Editing a nanobody against a Variovorax cyclophilin-like protein

The starting design was a 126-residue nanobody that sat against its target using CDR2, CDR3 and neighboring framework residues. The target was a cyclophilin-like domain-containing protein from an unclassified Variovorax, and the sequence used may be just one domain of it.

Target sequence: MKIHLKLNGKVFAATLARNRTARELAAMLPLTITLHDLFRREKFGPLPRPISGKGTRTRAYEVGDLVCWGPGPDLSIFYRHDGQTISGGIHVIGKLDGGAEAFAAPGPLNLTLEWPTSDIARTAVATRSPRPVPSALPSSRESMPPV

Starting nanobody: QVQLQESGGGLVQAGGSLRLSCAASGNVSSINIMGWYRQAPGKERELVASINSDGDTEYADSVKGRFTISRDNAKNTVYLQMNSLKPEDTAVYYCAALPNPYNTRSLVRRPGDVYWGQGTQVTVSS

Backbone model:
Amino acid sequence: MKIHLKLNGKVFAATLARNRTARELAAMLPLTITLHDLFRREKFGPLPRPISGKGTRTRAYEVGDLVCWGPGPDLSIFYRHDGQTISGGIHVIGKLDGGAEAFAAPGPLNLTLEWPTSDIARTAVATRSPRPVPSALPSSRESMPPV
Amino acid sequence: QVQLQESGGGLVQAGGSLRLSCAASGNVSSINIMGWYRQAPGKERELVASINSDGDTEYADSVKGRFTISRDNAKNTVYLQMNSLKPEDTAVYYCAALPNPYNTRSLVRRPGDVYWGQGTQVTVSS
Repeated sequence: MKIHLKLNGKVFAATLARNRTARELAAMLPLTITLHDLFRREKFGPLPRPISGKGTRTRAYEVGDLVCWGPGPDLSIFYRHDGQTISGGIHVIGKLDGGAEAFAAPGPLNLTLEWPTSDIARTAVATRSPRPVPSALPSSRESMPPV
Repeated sequence: QVQLQESGGGLVQAGGSLRLSCAASGNVSSINIMGWYRQAPGKERELVASINSDGDTEYADSVKGRFTISRDNAKNTVYLQMNSLKPEDTAVYYCAALPNPYNTRSLVRRPGDVYWGQGTQVTVSS
């Protein structure tokens, strides 16, 4: 089952895993999130609502993995392996078919996850808009306390 | 409410060491993740190291092998041991804490959802 990731007008294909966590993410599409860099290994951003947490959890990752963070409602895309394991664990939900290096670009990235556009118009009725969750906010530059 | 008090910053020669401390007070039972961010002039604030209540740590590539974060849960204090300091480490270092039940990989979500210290200057001269 394929989805599209759109980043700065470029489209990347990803293959979703056949597990509950991947199905929960798929039910949120289309989804637009702002991704932020973590440790120069991944881009992450908040999901509009939590994943149930009932899928397989691991601490290891591979370049190109799409994951949901176990303790909280973050989507992550790994573009470099830094030799560490992931605190709190992850649920692997899919993998980029290629192009992970594009996610190394500096600064926040605006990502859209969606179903492929071919022959889609009729099946889009089954996709509901994600609901906002309280934790879905940008986390880097604006959070500085006033000095 | 939680207050964070930082100490240990200063001026040091390249190759030297500093140890930062951050003591939390107030409603400390709500804190789960603590860590250190830094901001150099003209750069965005970046996460340097984090530690959760289970003692799991993560580090930025630029500091791995040189910096060590540790936590004393009984004192609600986090430490950053900084060894082999370089001029590139010059920045204001901020302690940060996330209260439960906020689960996030980043310590910085929103201004009101993260407790910040006042910042302590670290200057590494060549």

Numbering runs sequentially along each chain and follows no antibody scheme. All structures and binding outcomes described here were computed, and none was measured.

In the starting model, CDR2 and the adjoining framework lay around the target's F39, R41 and R59 and its loop from R80 to S87. CDR3 reached across the strand residues L38, E42, F44, P46, W69 and D74. At the periphery, the binder's R45, R110 and W116 rested against the target's C-terminal stretch. Each candidate was made from the working design, meaning the best one so far, and compared with it.

1. The binder's R109, in CDR3, lay against the target's P46 and formed a salt bridge with its D74. The edit modeled was R109->L, and it appeared to impair binding. The candidate could not be placed on the target with confidence, and the edit was dropped. Leucine keeps some of arginine's greasy character but neither its reach nor its charge, so the missing partner for D74 was a likely cause.

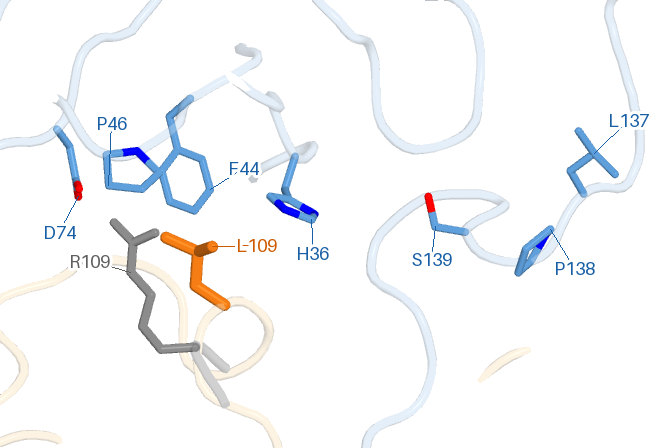
R109->L near the target's H36, F44, P46 and D74, with the old side chain gray, the new one orange and target residues blue. The close-ups each come from a single predicted structure, whose polar contacts are dashed; a bond that most other predictions lack is treated as absent in the text.

2. The binder's R105, also in CDR3, rested on the target's L38 and W69 and paired with E42, while lying close to the like charge of R41. The modeling suggested that R105->P loosened binding relative to the working design, which therefore stayed. No reliable pose emerged. Proline removes the long charged side chain and also constrains the backbone, and either change could have unsettled the loop.

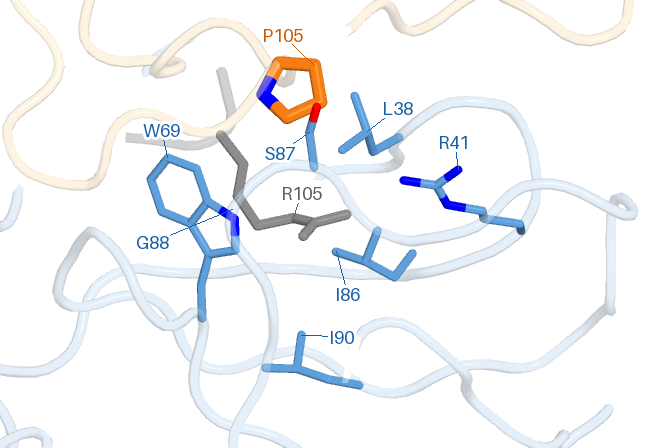
R105->P laid onto the earlier design's pose, near the target's L38, R41, W69 and I86.

3. In CDR2, the binder's E58 lay against the target's F39 and S87 and made a salt bridge with R41. Under E58->D, predicted affinity moved downward, and the edit was set aside. The position of the binder became uncertain. Aspartate has the same charge but is one methylene shorter, which suggested that the acid needed glutamate's length to reach R41.

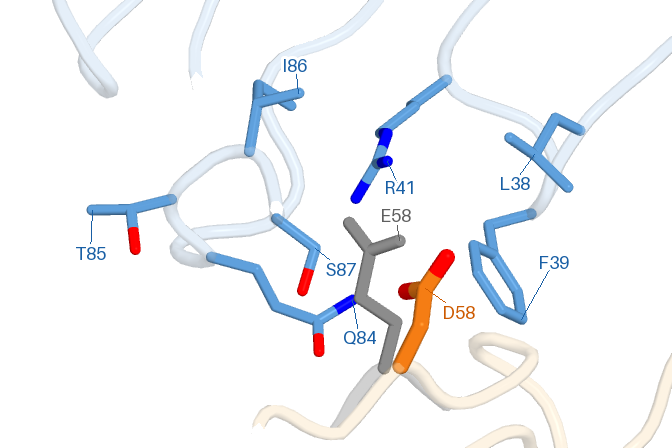
E58->D laid onto the earlier design's pose, near the target's F39, R41 and S87.

4. The same binder glutamate, between the target's F39 and R41, was next made aromatic. Grafting E58->F onto the working design loosened its predicted grip, so the glutamate stayed. No convincing complex was found. A phenyl ring can in principle stack with phenylalanine or arginine, but here it probably could not repay the loss of the salt bridge.

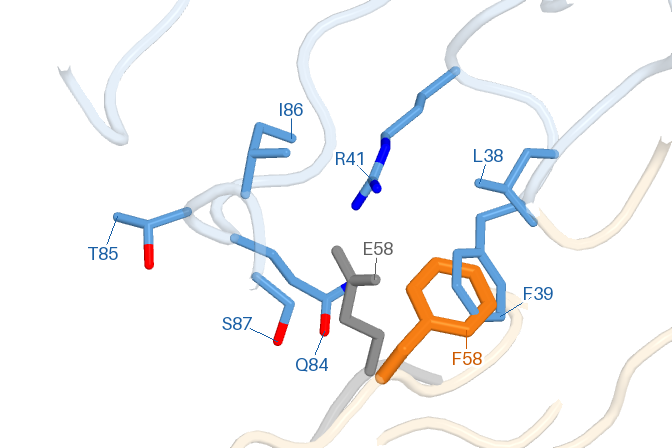
E58->F laid onto the earlier design's pose, near the target's L38, F39, R41 and S87.

5. The binder's Y59, in CDR2, hydrogen-bonded through its backbone to the target's Q84. The binder was modified by Y59->D, and its computed affinity fell. The candidate had no dependable pose and was discarded. Since aspartate could make the same backbone bond, that contact did not explain the result. The ring may have been supporting the nanobody's own structure in this region.

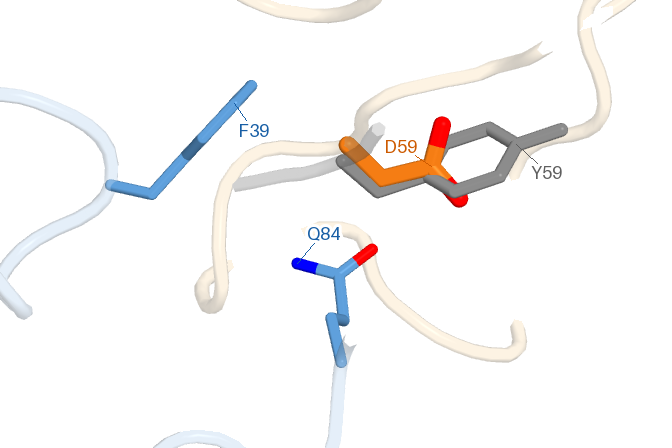
Y59->D laid onto the earlier design's pose, near the target's F39 and Q84.

6. This candidate reversed the charge of the binder's E58, the partner of the target's R41. The edit was E58->R, and in the model it appeared to weaken binding. It gave no trustworthy placement and was not kept. An arginine facing R41 would presumably turn attraction into repulsion. Together with the aspartate and phenylalanine results, this pointed to a need for both negative charge and the right length.

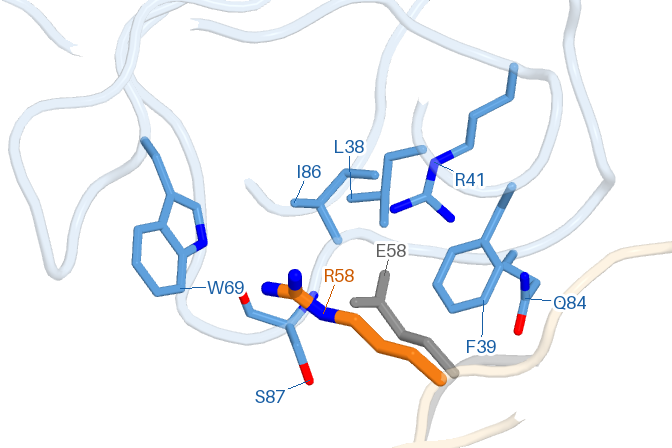
E58->R laid onto the earlier design's pose, near the target's F39, R41, W69 and S87.

7. The binder's R105 touched both the hydrophobic L38 and W69 and the acidic E42 of the target. The predictions suggested that R105->F loosened binding compared with the working design, and arginine was retained. The complex was left poorly defined. Phenylalanine might have suited the hydrophobic neighbors and removed the repulsion from R41, but it offered nothing to E42, which seemed to matter more.

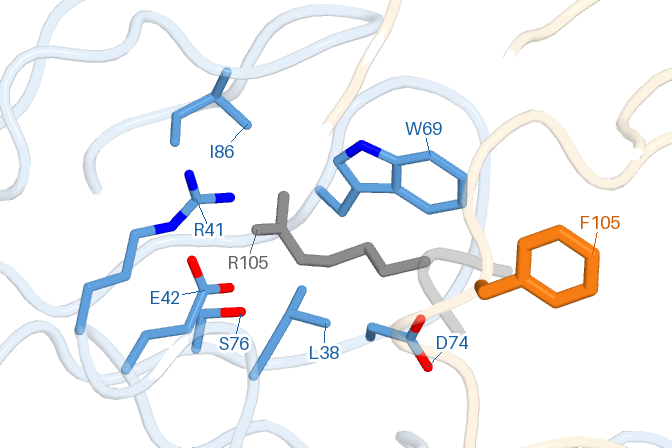
R105->F laid onto the earlier design's pose, near the target's L38, R41, E42 and W69.

8. The binder's D56, in CDR2, formed a salt bridge with R59 on a target loop. With D56->F, expected affinity went down, and the edit was rejected. The modeling did not settle on a binding mode. The simplest reading was that the target's R59 was better served by a carboxylate than by a bulky neutral ring.

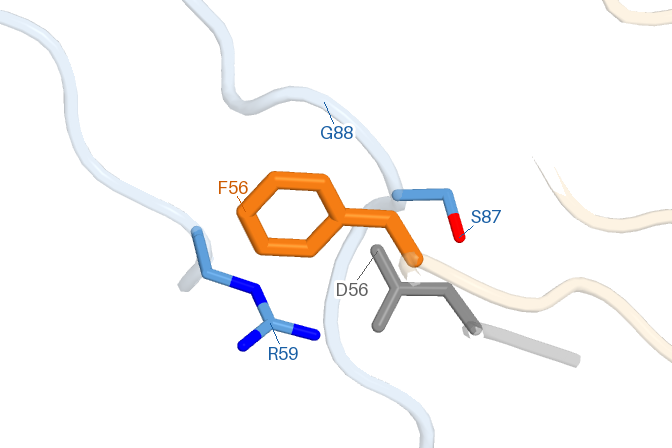
D56->F near the target's R59, S87 and G88.

9. The binder's R105, with its salt bridge to the target's E42 and its contacts with L38 and W69, was exchanged for a polar aromatic. Putting R105->Y into the working design weakened its modeled hold, and the edit was dropped. Again the pose was unreliable. Tyrosine's hydroxyl can donate a hydrogen bond to a carboxylate, but on a rigid, uncharged ring it was apparently no substitute for a flexible cation.

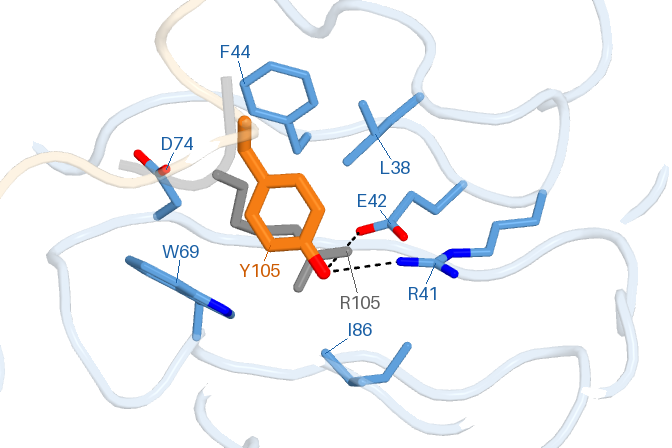
R105->Y near the target's L38, R41, E42, F44 and W69.

10. The binder's T57, between D56 and E58 in CDR2, only grazed the target's Q84 and S87. It was changed by T57->A, and predicted affinity rose, making this candidate the working design. A57 merely brushed Q84, but the binder shifted on the target, and its R109 gained a contact with the target's H36. The benefit probably came from this reseating, although the contacts did not show why a smaller side chain brought it about.

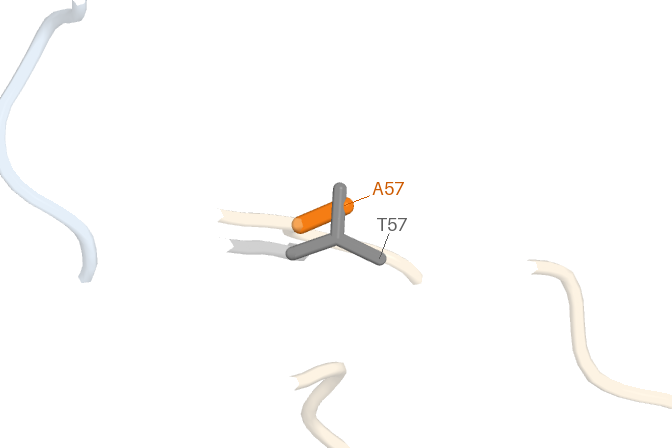
T57->A, with no target residue close enough to be drawn.

11. In the shifted pose, the binder's E58 still met the target's F39, S87 and R41, and it also hydrogen-bonded to the backbone of S87. E58->D was modeled on this new background, and it appeared to impair binding severely. No credible pose remained, and glutamate was kept. The shorter acid had now lost out in both settings, plausibly because it could not span the distance to R41 and S87.

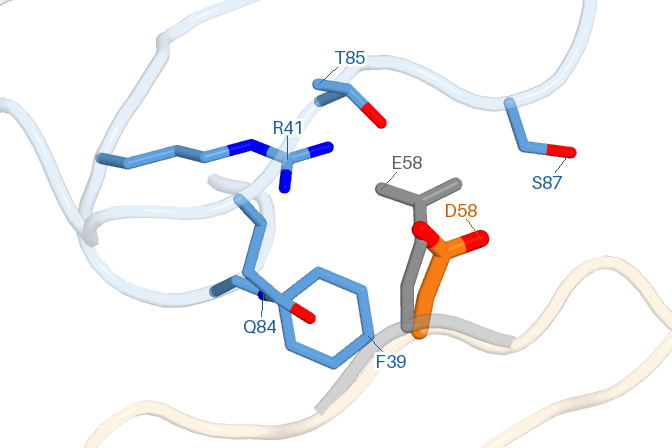
E58->D laid onto the earlier design's pose, near the target's F39, R41, Q84 and S87.

12. The binder's T104, in CDR3, had hydrogen-bonded to the target's D74 at the start, but in the working design it made only a glancing contact with L38. The modeled complex suggested that T104->V greatly tightened binding, and the edit was carried forward with A57. V104 itself still touched L38 only lightly. Elsewhere, the binder's R105 gained a hydrogen bond to the target's S76, and its N52 lost one to S87. Valine has nearly threonine's shape, with a methyl replacing the hydroxyl, so it may have sat more comfortably beside leucine and helped position R105. These small contact changes did not fully explain so large a gain.

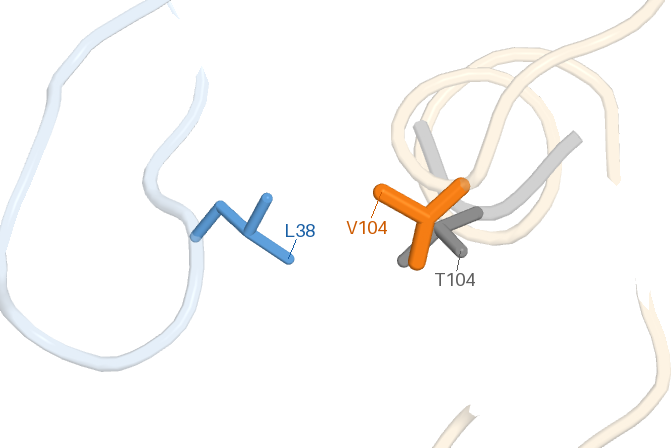
T104->V beside the target's L38.

13. The binder's R105 now lay along the target's L38, F44 and D74, paired with E42 and hydrogen-bonded to S76, with R41 still nearby. Under R105->E, computed affinity dropped sharply, and the working design stood. The binder could no longer be docked convincingly. Glutamate might have complemented R41, but it would also have faced E42 and D74, and those acids seemed to set the site's preference.

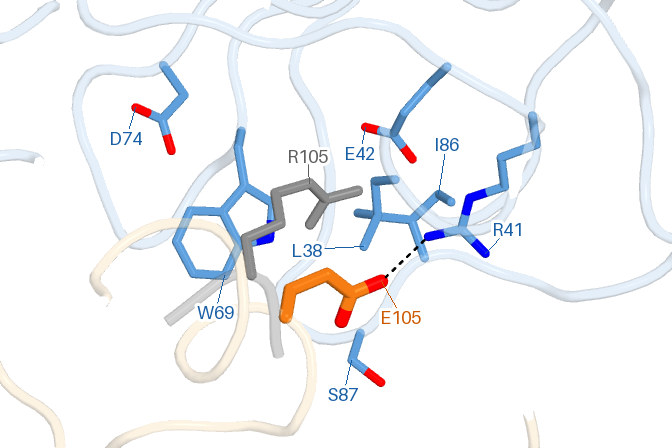
R105->E near the target's L38, R41, E42, W69 and D74.

14. The binder's N103, in CDR3, rested against the target's W69. Grafting N103->D onto the working design improved its predicted grip, and the edit was kept alongside A57 and V104. D103 preserved the contact with W69 and added a hydrogen bond to it, though it also brought a negative charge near the target's D74. A carboxylate is a good acceptor for tryptophan's indole NH, and that bond probably outweighed the repulsion, perhaps helped by the binder's arginines around D74.

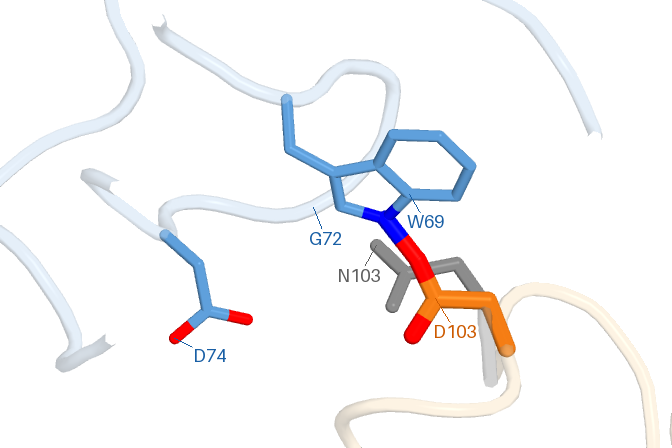
N103->D near the target's W69, G72 and D74.

15. The binder's N52, in CDR2, was by now only in faint contact with the target's S87 and G88. The edit was N52->D, and expected affinity fell, so asparagine stayed. D52 did form a hydrogen bond to S87, which left the decline unexplained by the contacts. One possibility was the cost of another acid near the binder's own D56 and E58. An added hydrogen bond was evidently not enough to improve the prediction.

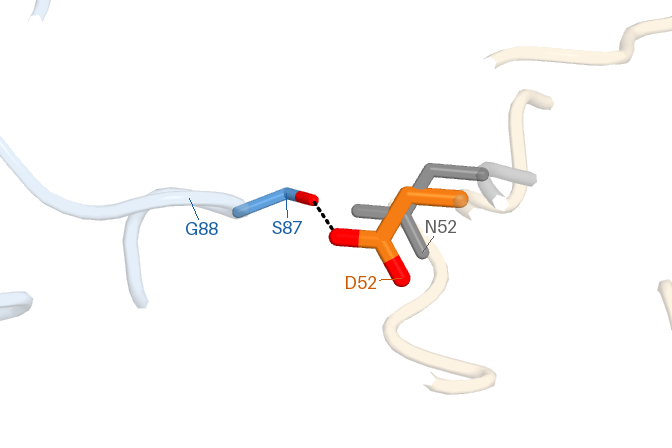
N52->D near the target's S87 and G88.

16. The binder's L98, near the start of CDR3, had no consistent contact with the target. L98->I was modeled, and it appeared to weaken binding, so it was not adopted. I98 made no lasting contact either, and the interface offered no explanation. Isoleucine branches closer to the backbone and may have altered how the loop was supported.

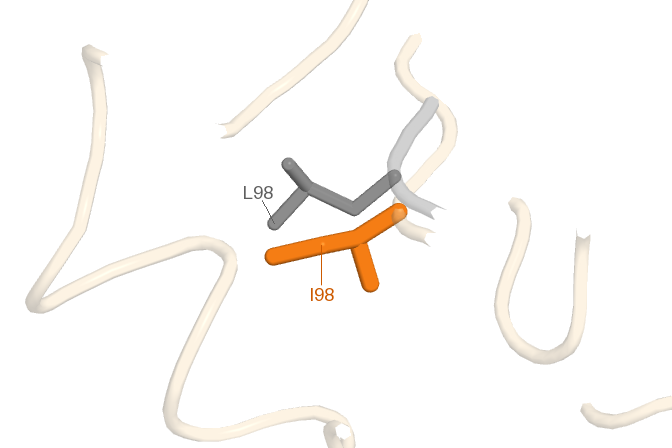
L98->I, with no target residue close enough to be drawn.

17. The binder's R105 still ran across the target's L38 and F44 and bonded with E42 and S76. The predictions indicated that R105->M loosened binding greatly, and the working design was unchanged. The candidate lacked a well-defined pose. Methionine imitates arginine's flexible stem without its charged head, so hydrophobic contact alone seemed insufficient. Every replacement tried here had removed the positive charge, and each had fared worse.

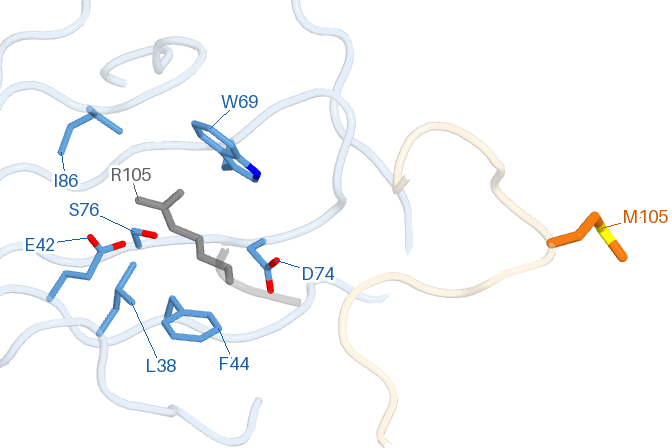
R105->M laid onto the earlier design's pose, near the target's L38, E42, F44, D74 and S76.

18. The binder's D103 leaned on the target's W69 and hydrogen-bonded to it, close to the like charge of D74. With D103->V, predicted affinity fell steeply, and aspartate was retained. No secure placement was found. Valine would have relieved the repulsion, but its side chain cannot hydrogen-bond, and its branching may have strained the loop. The order of aspartate, asparagine and then valine suggested a preference for a small hydrogen-bond acceptor.

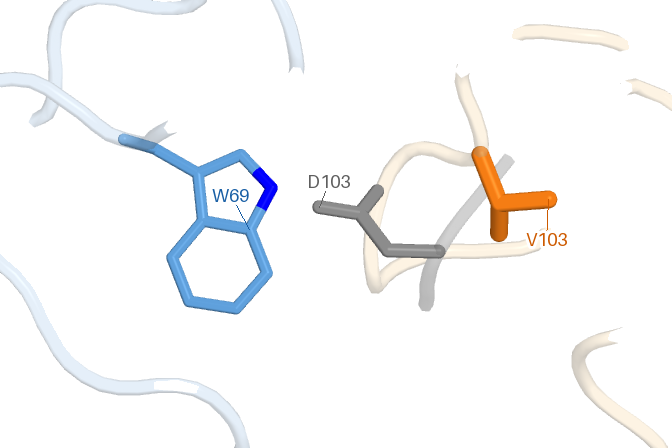
D103->V laid onto the earlier design's pose, beside the target's W69.

The best design overall was candidate 14, which carried T57->A, N103->D and T104->V. It was predicted to bind far better than the starting nanobody, and its interface was modeled with confidence.

Final nanobody: QVQLQESGGGLVQAGGSLRLSCAASGNVSSINIMGWYRQAPGKERELVASINSDGDAEYADSVKGRFTISRDNAKNTVYLQMNSLKPEDTAVYYCAALPNPYDVRSLVRRPGDVYWGQGTQVTVSS

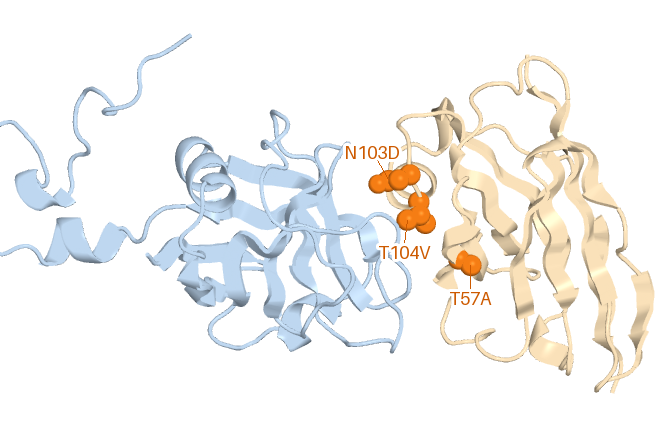
The whole final complex, with the target pale blue, the binder pale orange and the side chains that differ from the start as orange spheres.

The predictions favored a binder that matched this target's charges in two neighboring patches. On the CDR2 side, they favored acids: D56 for the target's R59, and a full-length glutamate at 58 to pair with R41, lie against F39 and hydrogen-bond to S87. The binder's Y59, whose backbone bonded to Q84, was best left alone, and alanine was preferred to threonine at 57. The framework also contributed, with L47 and A60 against the target's F39, D61 paired with R80, and K64 meeting D82 and Q84, though these positions were never varied.

On the CDR3 side, the predictions favored arginines whose stems covered hydrophobic surface and whose heads reached acids. The binder's R105 lay on L38 and F44 and bonded to E42 and S76, while R109 lay on H36, F44 and P46 and paired with D74. Around them, the models preferred aspartate at 103 for the target's W69 and valine at 104, which rested on L38 in the final complex. The binder's V108, also never varied, added contact with F44.

The changes to avoid, by these predictions, were trading a salt bridge for a hydrophobic or aromatic side chain, reversing the charge at binder positions 58 or 105, shortening E58 and putting valine at 103. Even conservative swaps at 52 and 98 were unfavorable. The predicted gains came from modest edits right beside E58 and R105 that left the charge pairs intact.